# A minibinder against a bacterial DUF1214 domain-containing protein

A tryptophan sits on a loop of this target, a bacterial DUF1214 domain-containing protein, offering its broad indole ring beside several strands. The starting design, an 87-residue helical minibinder, meets this surface with helices 3 and 4. Every structure and binding outcome here is computed, and nothing has been measured.

Target sequence: MPEDAIYPLNMGDDQGTPLDGANKYVLHFDKGEAPPVNAFWSITLYDPEGFQVGNTLNRFAVSSWMPFKTNADGSLDIYFQNESPGKALEANWLPAPEGAFNLTMRLYGPKSEALTGKWSPPAVKRL

Starting binder sequence: REKEIKKVVKKLEGLSPKDMKKVLKKFLKDFVKEISGDSNMDEDYIEAMISNIADILVDQFLEYGGESFREIMLAAAPLLMMLFKGQ

Modelled complex:
């Protein structure tokens, strides 16, 4: 049924410009501000032609059920960048290519505010 | 994999949440091992991830019943393949 379906959403930076691995980006969630799902969410990275991009982690997506390192205040930062954010933050890193890329969030079991558009994925912030 | 998921659904009926989690962790571990092959992935990282998925699936079964659980479990399989095999 639709409310149990996978709901894909495109993600962009805070100014609506194309994402590019020449830059570093962070997605921030305050404690308790996860995407509105009954089950889980994922973020997948693709090149401009829609293909997965090889990387040293063999990591092509991140999901709410991954054991991320949370900040001391309970917030979460996920990094989209070509260079490692450091060993301590590799759990929170989705490697980007050197060039352009796209991010797709998928909501598994989306709640009504996502389906109606009252909620949208937060922009990734260019660092 | 629908046949295996139907078998898991039947195993979960009547179990406590704790026993449901045990059954689901076993299923997920076997699935991840099958799709990852000889991966050098951190076993503690994988175990933590499987535990988190199992908690979500128990909650789905208890809150929404077997139909919703089955749909979510079917959706989780390709995502797991993407994370471990890069597909």
């Amino acid at each position: 049924m639709p409310e149990d379906a996978i709901y894909p959403l495109n993600m962009g930076d805070d100014q609506g410009t194309p994402l590019d691995g020449a830059n570093k980006y962070v997605l921030h969630f305050d404690k308790g501000e996860a995407p509105p799902v009954n089950a889980f969410w994922s973020i997948t990275l693709y090149d401009p032609e829609g293909f997965q991009v090889g990387n040293t982690l063999n990591r092509f997506a991140v999901s709410s059920w991954m054991p991320f390192k949370t900040n001391a205040d309970g917030s979460l930062d996920i990094y989209f960048q070509n260079e490692s954010p450091g060993k301590a933050l590799e759990a929170n890193w989705l490697p980007a290519p050197e060039g352009a890329f796209n991010l797709t969030m998928r909501l598994y079991g989306p709640k009504s505010e996502a389906l109606t558009g009252k909620w949208s994925p937060p922009a990734v912030k260019r660092l | 994999r629908e046949k295996e998921i139907k078998k898991v659904v039947k195993k979960l009926e009547g179990l406590s949440p704790k026993d449901m989690k045990k059954v689901l962790k076993k299923f997920l571990k076997d699935f991840v091992k099958e799709i990852s092959g000889d991966s050098n992935m951190d076993e503690d990282y994988i175990e933590a991830m499987i535990s988190n998925i199992a908690d979500i699936l128990v909650d789905q079964f208890l809150e929404y019943g077997g139909e919703s659980f089955r749909e979510i479990m079917l959706a989780a399989a390709p995502l797991l393949m993407m994370l471990f095999k890069g597909q």

The tryptophan is the target's Trp65, initially surrounded by binder residues Met49, Asn52, Ile53, Ile56, Leu79, Leu80 and Leu83. All substitutions are in the binder, and each variant builds on the best design so far.

## Alanine 48 to glutamate, isoleucine 53 to histidine, isoleucine 72 to methionine

Together, these substitutions greatly loosen the predicted hold on the target and are dropped. Originally, Ala48 and Ile53 in helix 3 touch the target's Pro67 and Trp65, while Ile72 in helix 4 meets its Ala39 and Phe40. The variant has no reliable pose, possibly because polar groups replace nonpolar contacts.

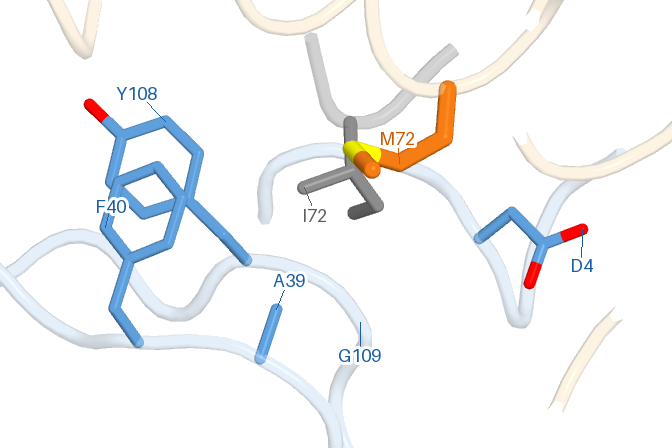
Isoleucine 72 (old, gray) to methionine (new, orange), overlaid on the earlier pose near target Ala39, Phe40 and Tyr108 (blue). Only one of the repeated predictions is pictured each time, with dashes for its possible hydrogen bonds; the text follows the consensus of the predictions, so the two can differ.

## Isoleucine 53 to leucine

Relative to the starting design, this substitution gives a better predicted binder and is kept. Ile53 touches only the target's Trp65, whereas leucine also reaches its Phe40. Leucine branches farther from the backbone, which may help it span both rings.

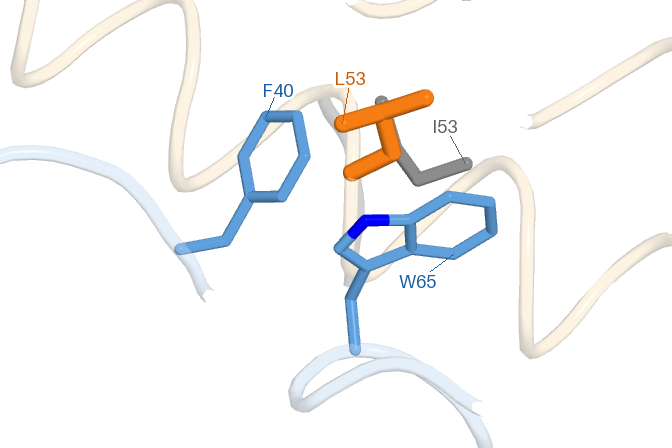
Isoleucine 53 to leucine, with target Phe40 and Trp65.

## Asparagine 52 to tyrosine, alanine 75 to tyrosine, leucine 80 to glutamate

This trio is a major setback for predicted binding and is discarded. Beforehand, Asn52 hydrogen-bonds to the backbone of target Trp65, Leu80 rests against that residue, and Ala75 meets target Ile6 and Tyr108. No dependable pose remains; added bulk or a charge beside the indole could be responsible.

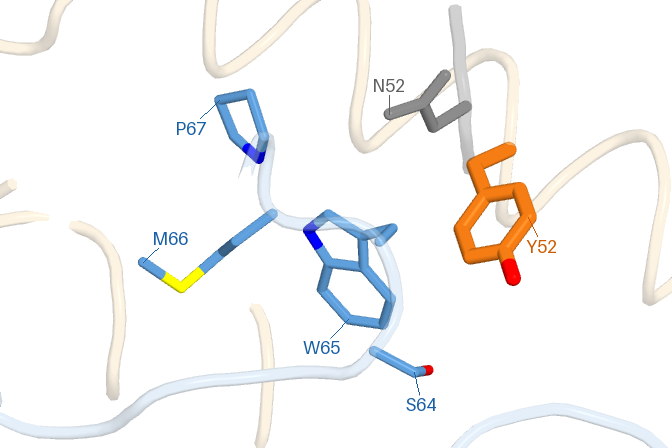
Asparagine 52 to tyrosine, near target Trp65 and Pro67.

## Tyrosine 45 to leucine, asparagine 52 to serine, glutamine 87 to lysine

These changes probably lower affinity sharply, according to the model, and are not kept. Tyr45 originally covers the target's Met66 and Pro67, and the terminal Gln87 grazes its Asn58. The variant's placement is uncertain. Serine may be too short to reproduce the Asn52 hydrogen bond, though its effect is not isolated.

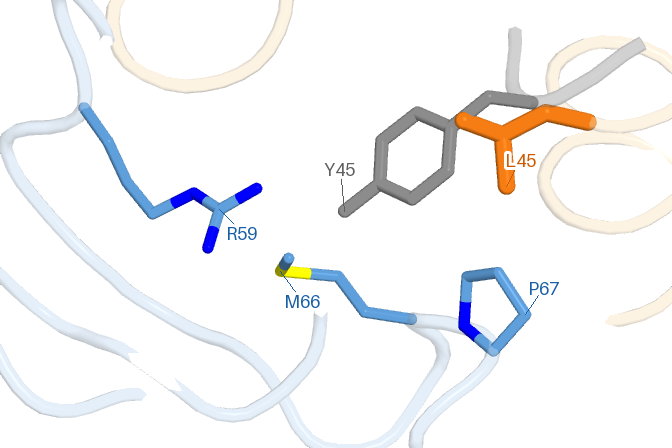
Tyrosine 45 to leucine, near target Met66 and Pro67.

## Asparagine 52 to glutamine, alanine 76 to proline

Against the best design so far, this pair is predicted to bind far worse and is dropped. No trustworthy pose emerges. Glutamine lengthens the side chain that bonds to target Trp65, while proline could distort helix 4 where Ala76 touches target Phe40.

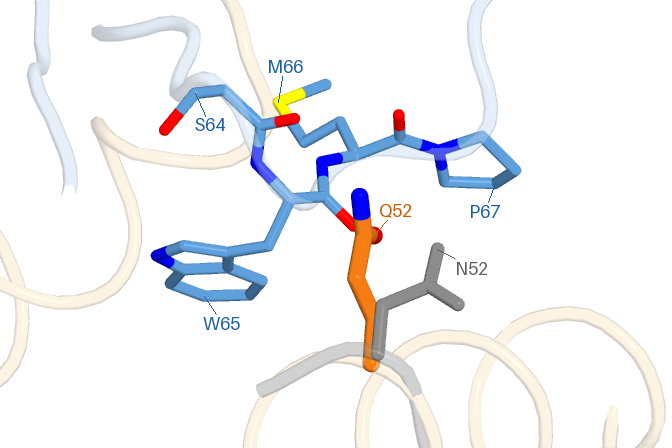
Asparagine 52 to glutamine, overlaid on the earlier pose near target Trp65.

## Alanine 48 to valine, methionine 82 to isoleucine

The predicted hold tightens, and both substitutions carry forward. Val48 keeps the contact with target Pro67 while offering more nonpolar surface. In helix 4, position 82 moves from the target's Thr44 and Gln52 to its Phe60, a plausible partner for a branched hydrocarbon. Either change could supply the gain.

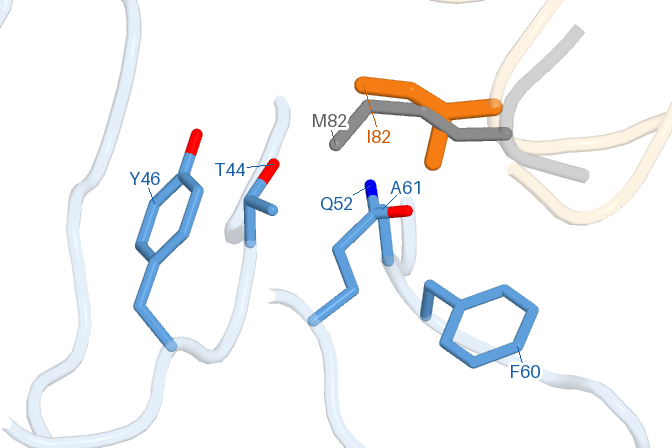
Methionine 82 to isoleucine, with target Thr44, Gln52 and Phe60.

## Leucine 53 to isoleucine, leucine 74 to phenylalanine, alanine 75 to phenylalanine

These substitutions make a much poorer predicted binder and are set aside. Position 53 loses target Phe40, undoing the earlier gain. Both phenylalanines lose contact with target Pro2, although Phe75 keeps the target's Ile6 and Tyr108 and adds its Ala5. The rings may fit this edge poorly.

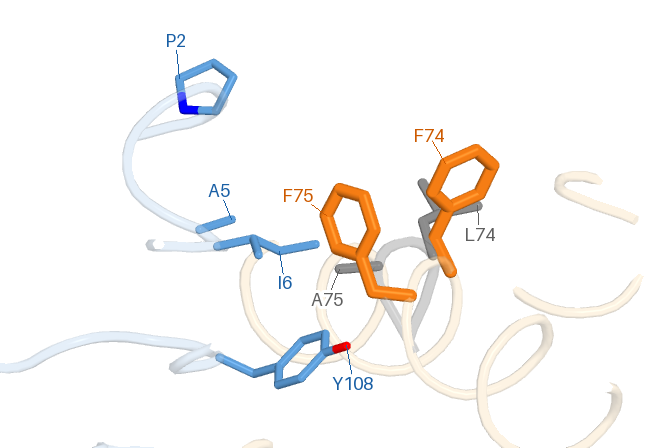
Leucine 74 and alanine 75 to phenylalanine, with target Pro2, Ala5, Ile6 and Tyr108.

## Methionine 49 to tryptophan, isoleucine 72 to tyrosine, leucine 80 to valine

In this binder, the combination badly harms predicted binding and is discarded. Beforehand, Met49 lies along target Trp65, Met66 and Pro67, Ile72 meets target Ala39 and Tyr108, and Leu80 touches Trp65. The variant cannot be placed reliably. Two large rings may crowd the interface, while valine may fall short of the indole.

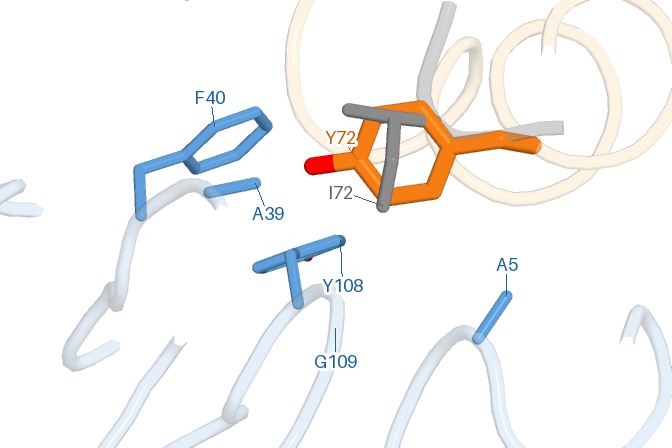
Isoleucine 72 to tyrosine, near target Ala39, Phe40 and Tyr108.

## Tyrosine 45 to threonine, leucine 53 to glutamine, phenylalanine 84 to tyrosine

Modelled affinity falls steeply, so none of these is kept. Tyr45 originally touches target Pro67, and Phe84 only brushes target Trp65. No convincing pose survives. One possible cause is the polar amide replacing Leu53 against the target's Phe40 and Trp65.

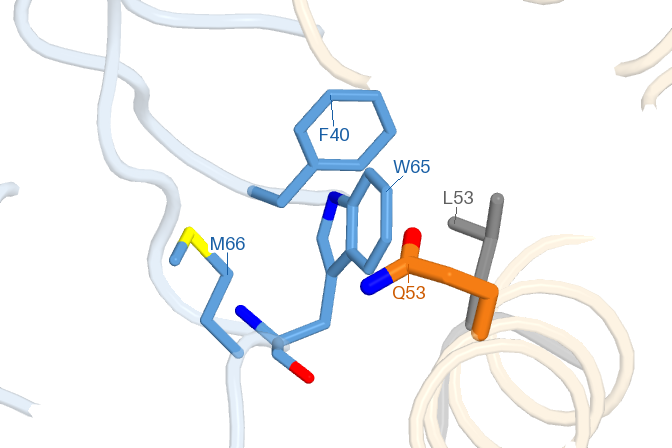
Leucine 53 to glutamine, overlaid on the earlier pose near target Phe40 and Trp65.

## Glutamine 60 to valine, isoleucine 82 to leucine, leucine 83 to asparagine

This variant is predicted to bind better and becomes the best design so far. Val60 settles against target Ala39, which glutamine only skims. Leu82 retains target Phe60 and adds target Gln52. Asn83 trades leucine's packing on the target's Ala61 and Trp65 for contact with its Arg59 and hydrogen bonds to the backbone of its Phe60 and Ala61. An amide seems suited to that backbone, but the three share the credit, and binder Leu53 and Ile56 lose target Phe40.

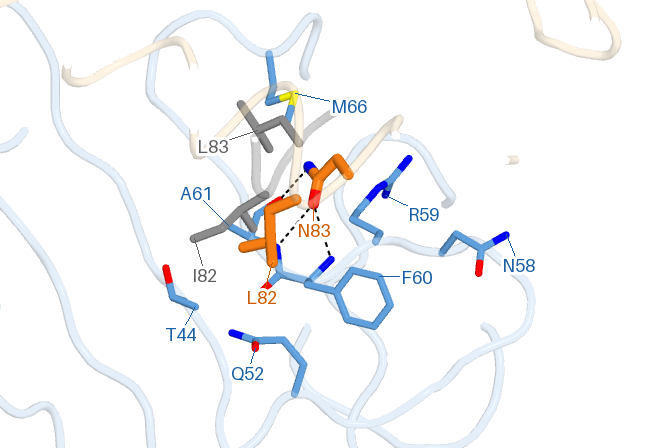
Isoleucine 82 to leucine and leucine 83 to asparagine, with target Gln52, Arg59, Phe60 and Ala61.

## Methionine 41 to leucine

The predicted hold is neither tighter nor looser, so methionine stays. Neither side chain at this loop position makes a lasting target contact, consistent with the lack of effect.

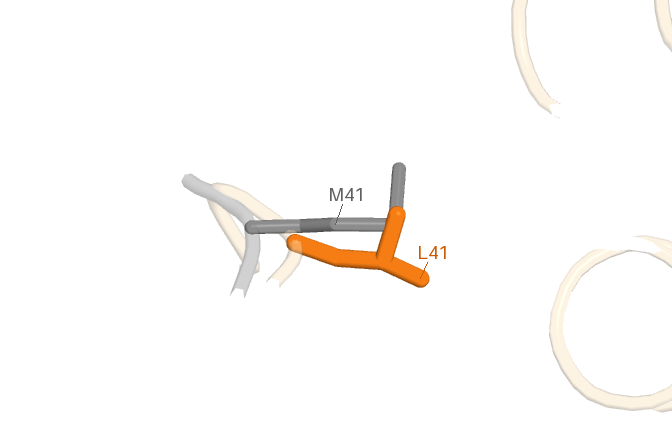
Methionine 41 to leucine, with no target residue close enough to draw.

## Tyrosine 64 to lysine, glutamate 71 to proline, leucine 79 to methionine

Relative to the best design so far, this is a much weaker predicted binder and is dropped. Lys64 still touches target Asn38 but loses tyrosine's hydrogen bond to it and the contact with target Met1. Met79 keeps the target's Ser42 and Trp65 but leaves its Phe40 and Tyr108, suggesting that leucine fills this aromatic patch better. Pro71 loses a faint contact with target Ala5 and may disturb helix 4.

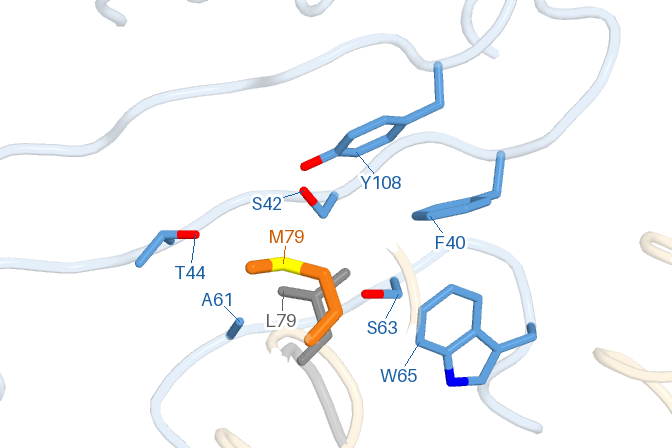
Leucine 79 to methionine, with target Phe40, Ser42, Trp65 and Tyr108.

## Leucine 82 to glutamate, asparagine 83 to leucine, lysine 85 to phenylalanine

These substitutions are a large setback for predicted binding and are not retained. Glu82 hydrogen-bonds to target Thr44 but abandons target Gln52 and Phe60. Leu83 returns to target Ala61 and Trp65, giving up the backbone bonds. Phe85, replacing a loop lysine with no steady contact, merely grazes target Asn58 and Phe60. The new contacts apparently cannot offset the losses.

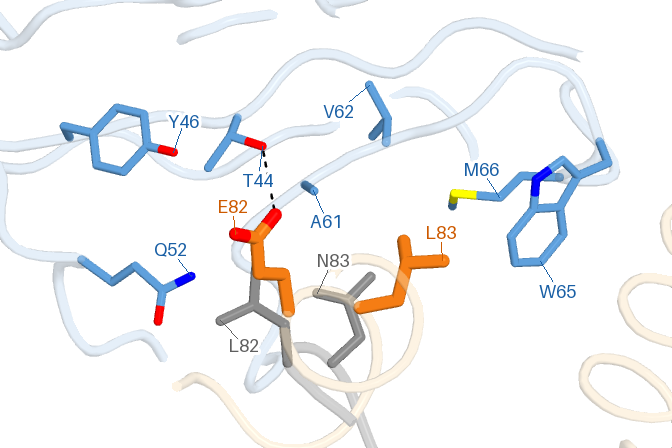
Leucine 82 to glutamate and asparagine 83 to leucine, with target Thr44, Gln52, Ala61 and Trp65.

## Tyrosine 45 to methionine, leucine 82 to tyrosine, glutamine 87 to tyrosine

The model suggests a severe drop in affinity, and the variant is discarded. Met45 keeps target Pro67 but loses target Met66, and Tyr87 leaves target Asn58. Tyr82 adds hydrogen bonds to target Gln52 and, through its own backbone, target Phe60. However, binder Asn83 loses its backbone bonds, perhaps displaced by the larger neighbor.

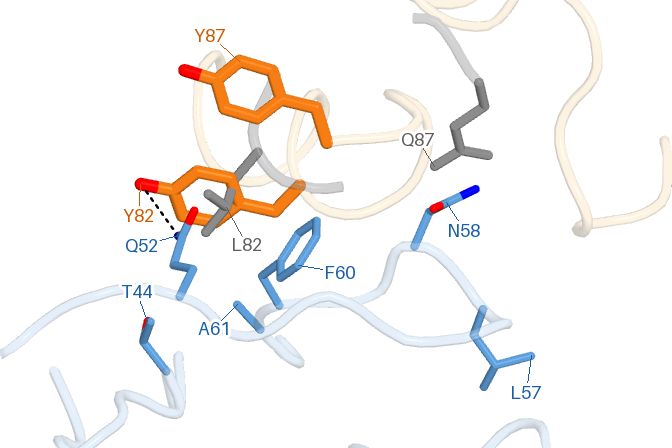
Leucine 82 and glutamine 87 to tyrosine, with target Gln52, Asn58 and Phe60.

## Lysine 29 to arginine, tyrosine 64 to phenylalanine, proline 78 to aspartate

Versus the best design so far, this variant is expected to bind better, and all three changes are kept. Phe64 stays against target Met1 and Asn38 without tyrosine's hydrogen bond. Positions 29, in helix 2, and 78 have no steady target contact before or after. Elsewhere, binder Ile56 regains target Phe40 and Ile72 regains target Tyr108. Removing proline may relax helix 4, but the contacts do not establish a cause.

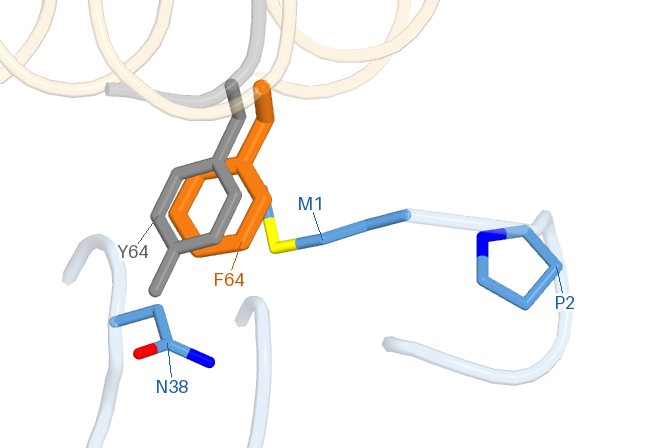
Tyrosine 64 to phenylalanine, with target Met1, Pro2 and Asn38.

## Serine 68 to alanine, glutamate 71 to phenylalanine, glutamine 87 to arginine

The predicted hold is about the same, and the changes are not adopted. Ala68 loses serine's hydrogen bond to the backbone of target Met1, and Arg87 largely withdraws from target Asn58. Phe71 meets target Asp4, Ala5 and Ile6, where glutamate has no steady contact. Gains and losses may cancel.

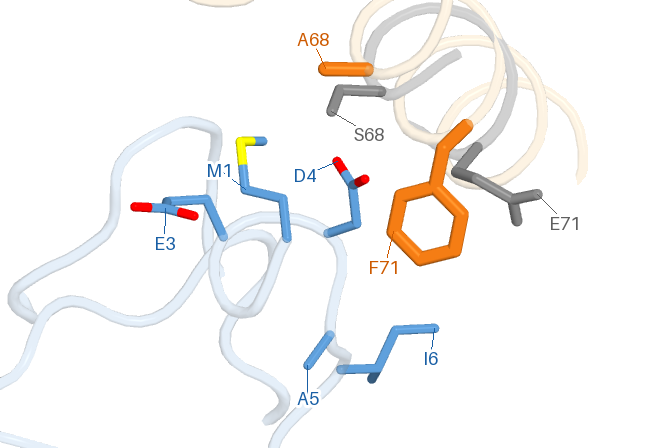
Serine 68 to alanine and glutamate 71 to phenylalanine, with target Met1, Asp4, Ala5 and Ile6.

## Valine 60 to leucine, leucine 79 to histidine, leucine 82 to phenylalanine

This trio makes a far poorer predicted binder and is dropped. Leu60 loses target Ala39, and Phe82 loses target Phe60. His79 keeps the target's Trp65 and hydrogen-bonds to its Ser63, but leaves its Phe40, Ser42 and Tyr108. The polar bond seems a poor exchange for so much packing.

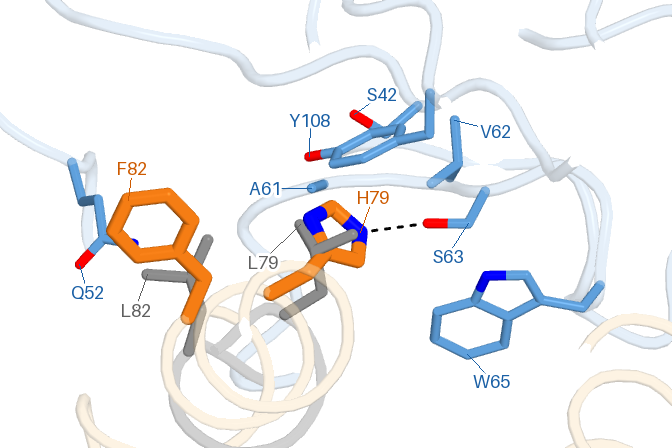
Leucine 79 to histidine and leucine 82 to phenylalanine, with target Gln52, Ser63, Trp65 and Tyr108.

## Valine 32 to isoleucine, alanine 75 to glutamate

This pair is neutral for predicted binding and is not carried forward. Position 32, in helix 2, makes no steady target contact either way. Glu75 keeps target Tyr108 and adds target Ile6, perhaps packing with its hydrocarbon stem while its charge stays exposed.

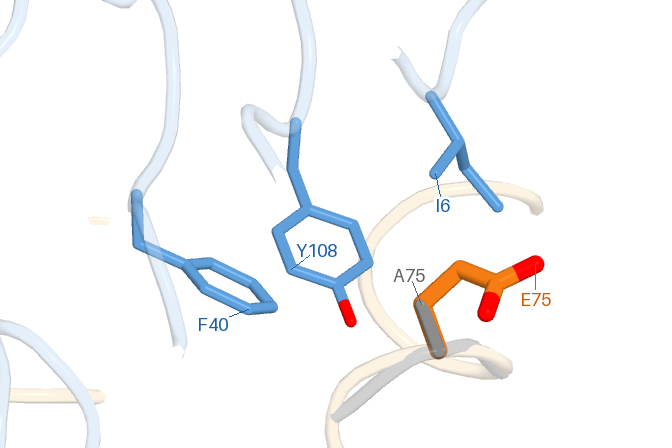
Alanine 75 to glutamate, with target Ile6, Phe40 and Tyr108.

## Alanine 76 to lysine, leucine 82 to isoleucine, glutamine 87 to alanine

The model points to much lower affinity, and these substitutions are discarded. Beforehand, the three positions touch target Phe40, Gln52 with Phe60, and Asn58, respectively; afterward, no reliable pose is found. Since an earlier best design carries Ile82, the likelier suspect is a long, charged lysine against Phe40.

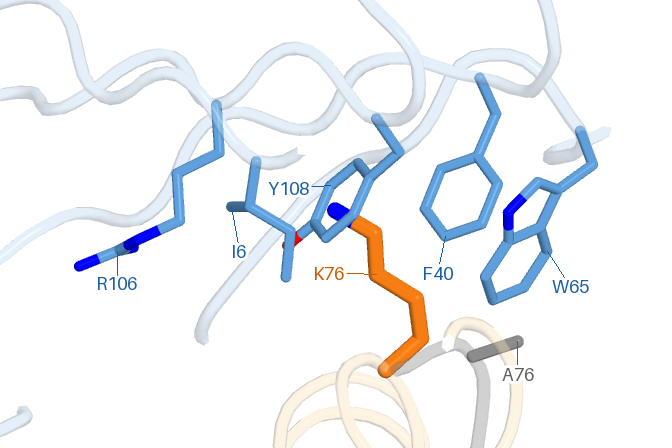
Alanine 76 to lysine, overlaid on the earlier pose near target Phe40 and Trp65.

## The final design

The best design overall is the variant that introduces Arg29, Phe64 and Asp78. It also carries Val48, Leu53, Val60, Leu82 and Asn83. It is predicted to bind far better than the start, with a confidently modelled interface.

Final binder sequence: REKEIKKVVKKLEGLSPKDMKKVLKKFLRDFVKEISGDSNMDEDYIEVMISNLADILVDVFLEFGGESFREIMLAAADLLMLNFKGQ

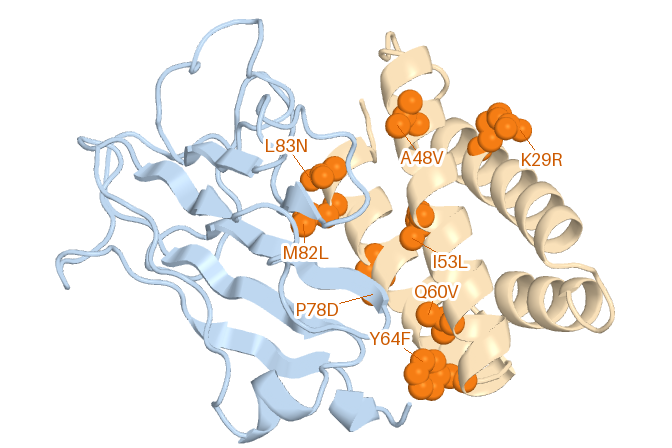
The final complex, with the target pale blue, the binder pale orange and side chains that differ from the start as orange spheres.

## What the target wants from a binder

The predictions favor aliphatic side chains around the target's Trp65, Phe40 and Tyr108: binder Met49, Leu53, Ile56, Ile72, Leu79 and Leu80, with a small Ala76. Only the preference for leucine over isoleucine at 53 is shown in isolation. At the edges, binder Tyr45 and Val48 cover target Pro67, Val60 meets target Ala39, Phe64 meets target Met1 and Asn38, and Leu82 meets target Gln52 and Phe60.

Favored polar contacts use short side chains to reach the target's backbone, especially binder Asn52 at Trp65 and Asn83 at Phe60 and Ala61.

Although the evidence comes from combined substitutions, the predictions argue against replacing Asn52, enlarging Ala76, adding prolines to helix 4, or putting polar groups at binder positions 53, 79 and 80. They also disfavor rings or a charge at 82, and trading nonpolar packing for a side-chain hydrogen bond to the target's Thr44 or Ser63.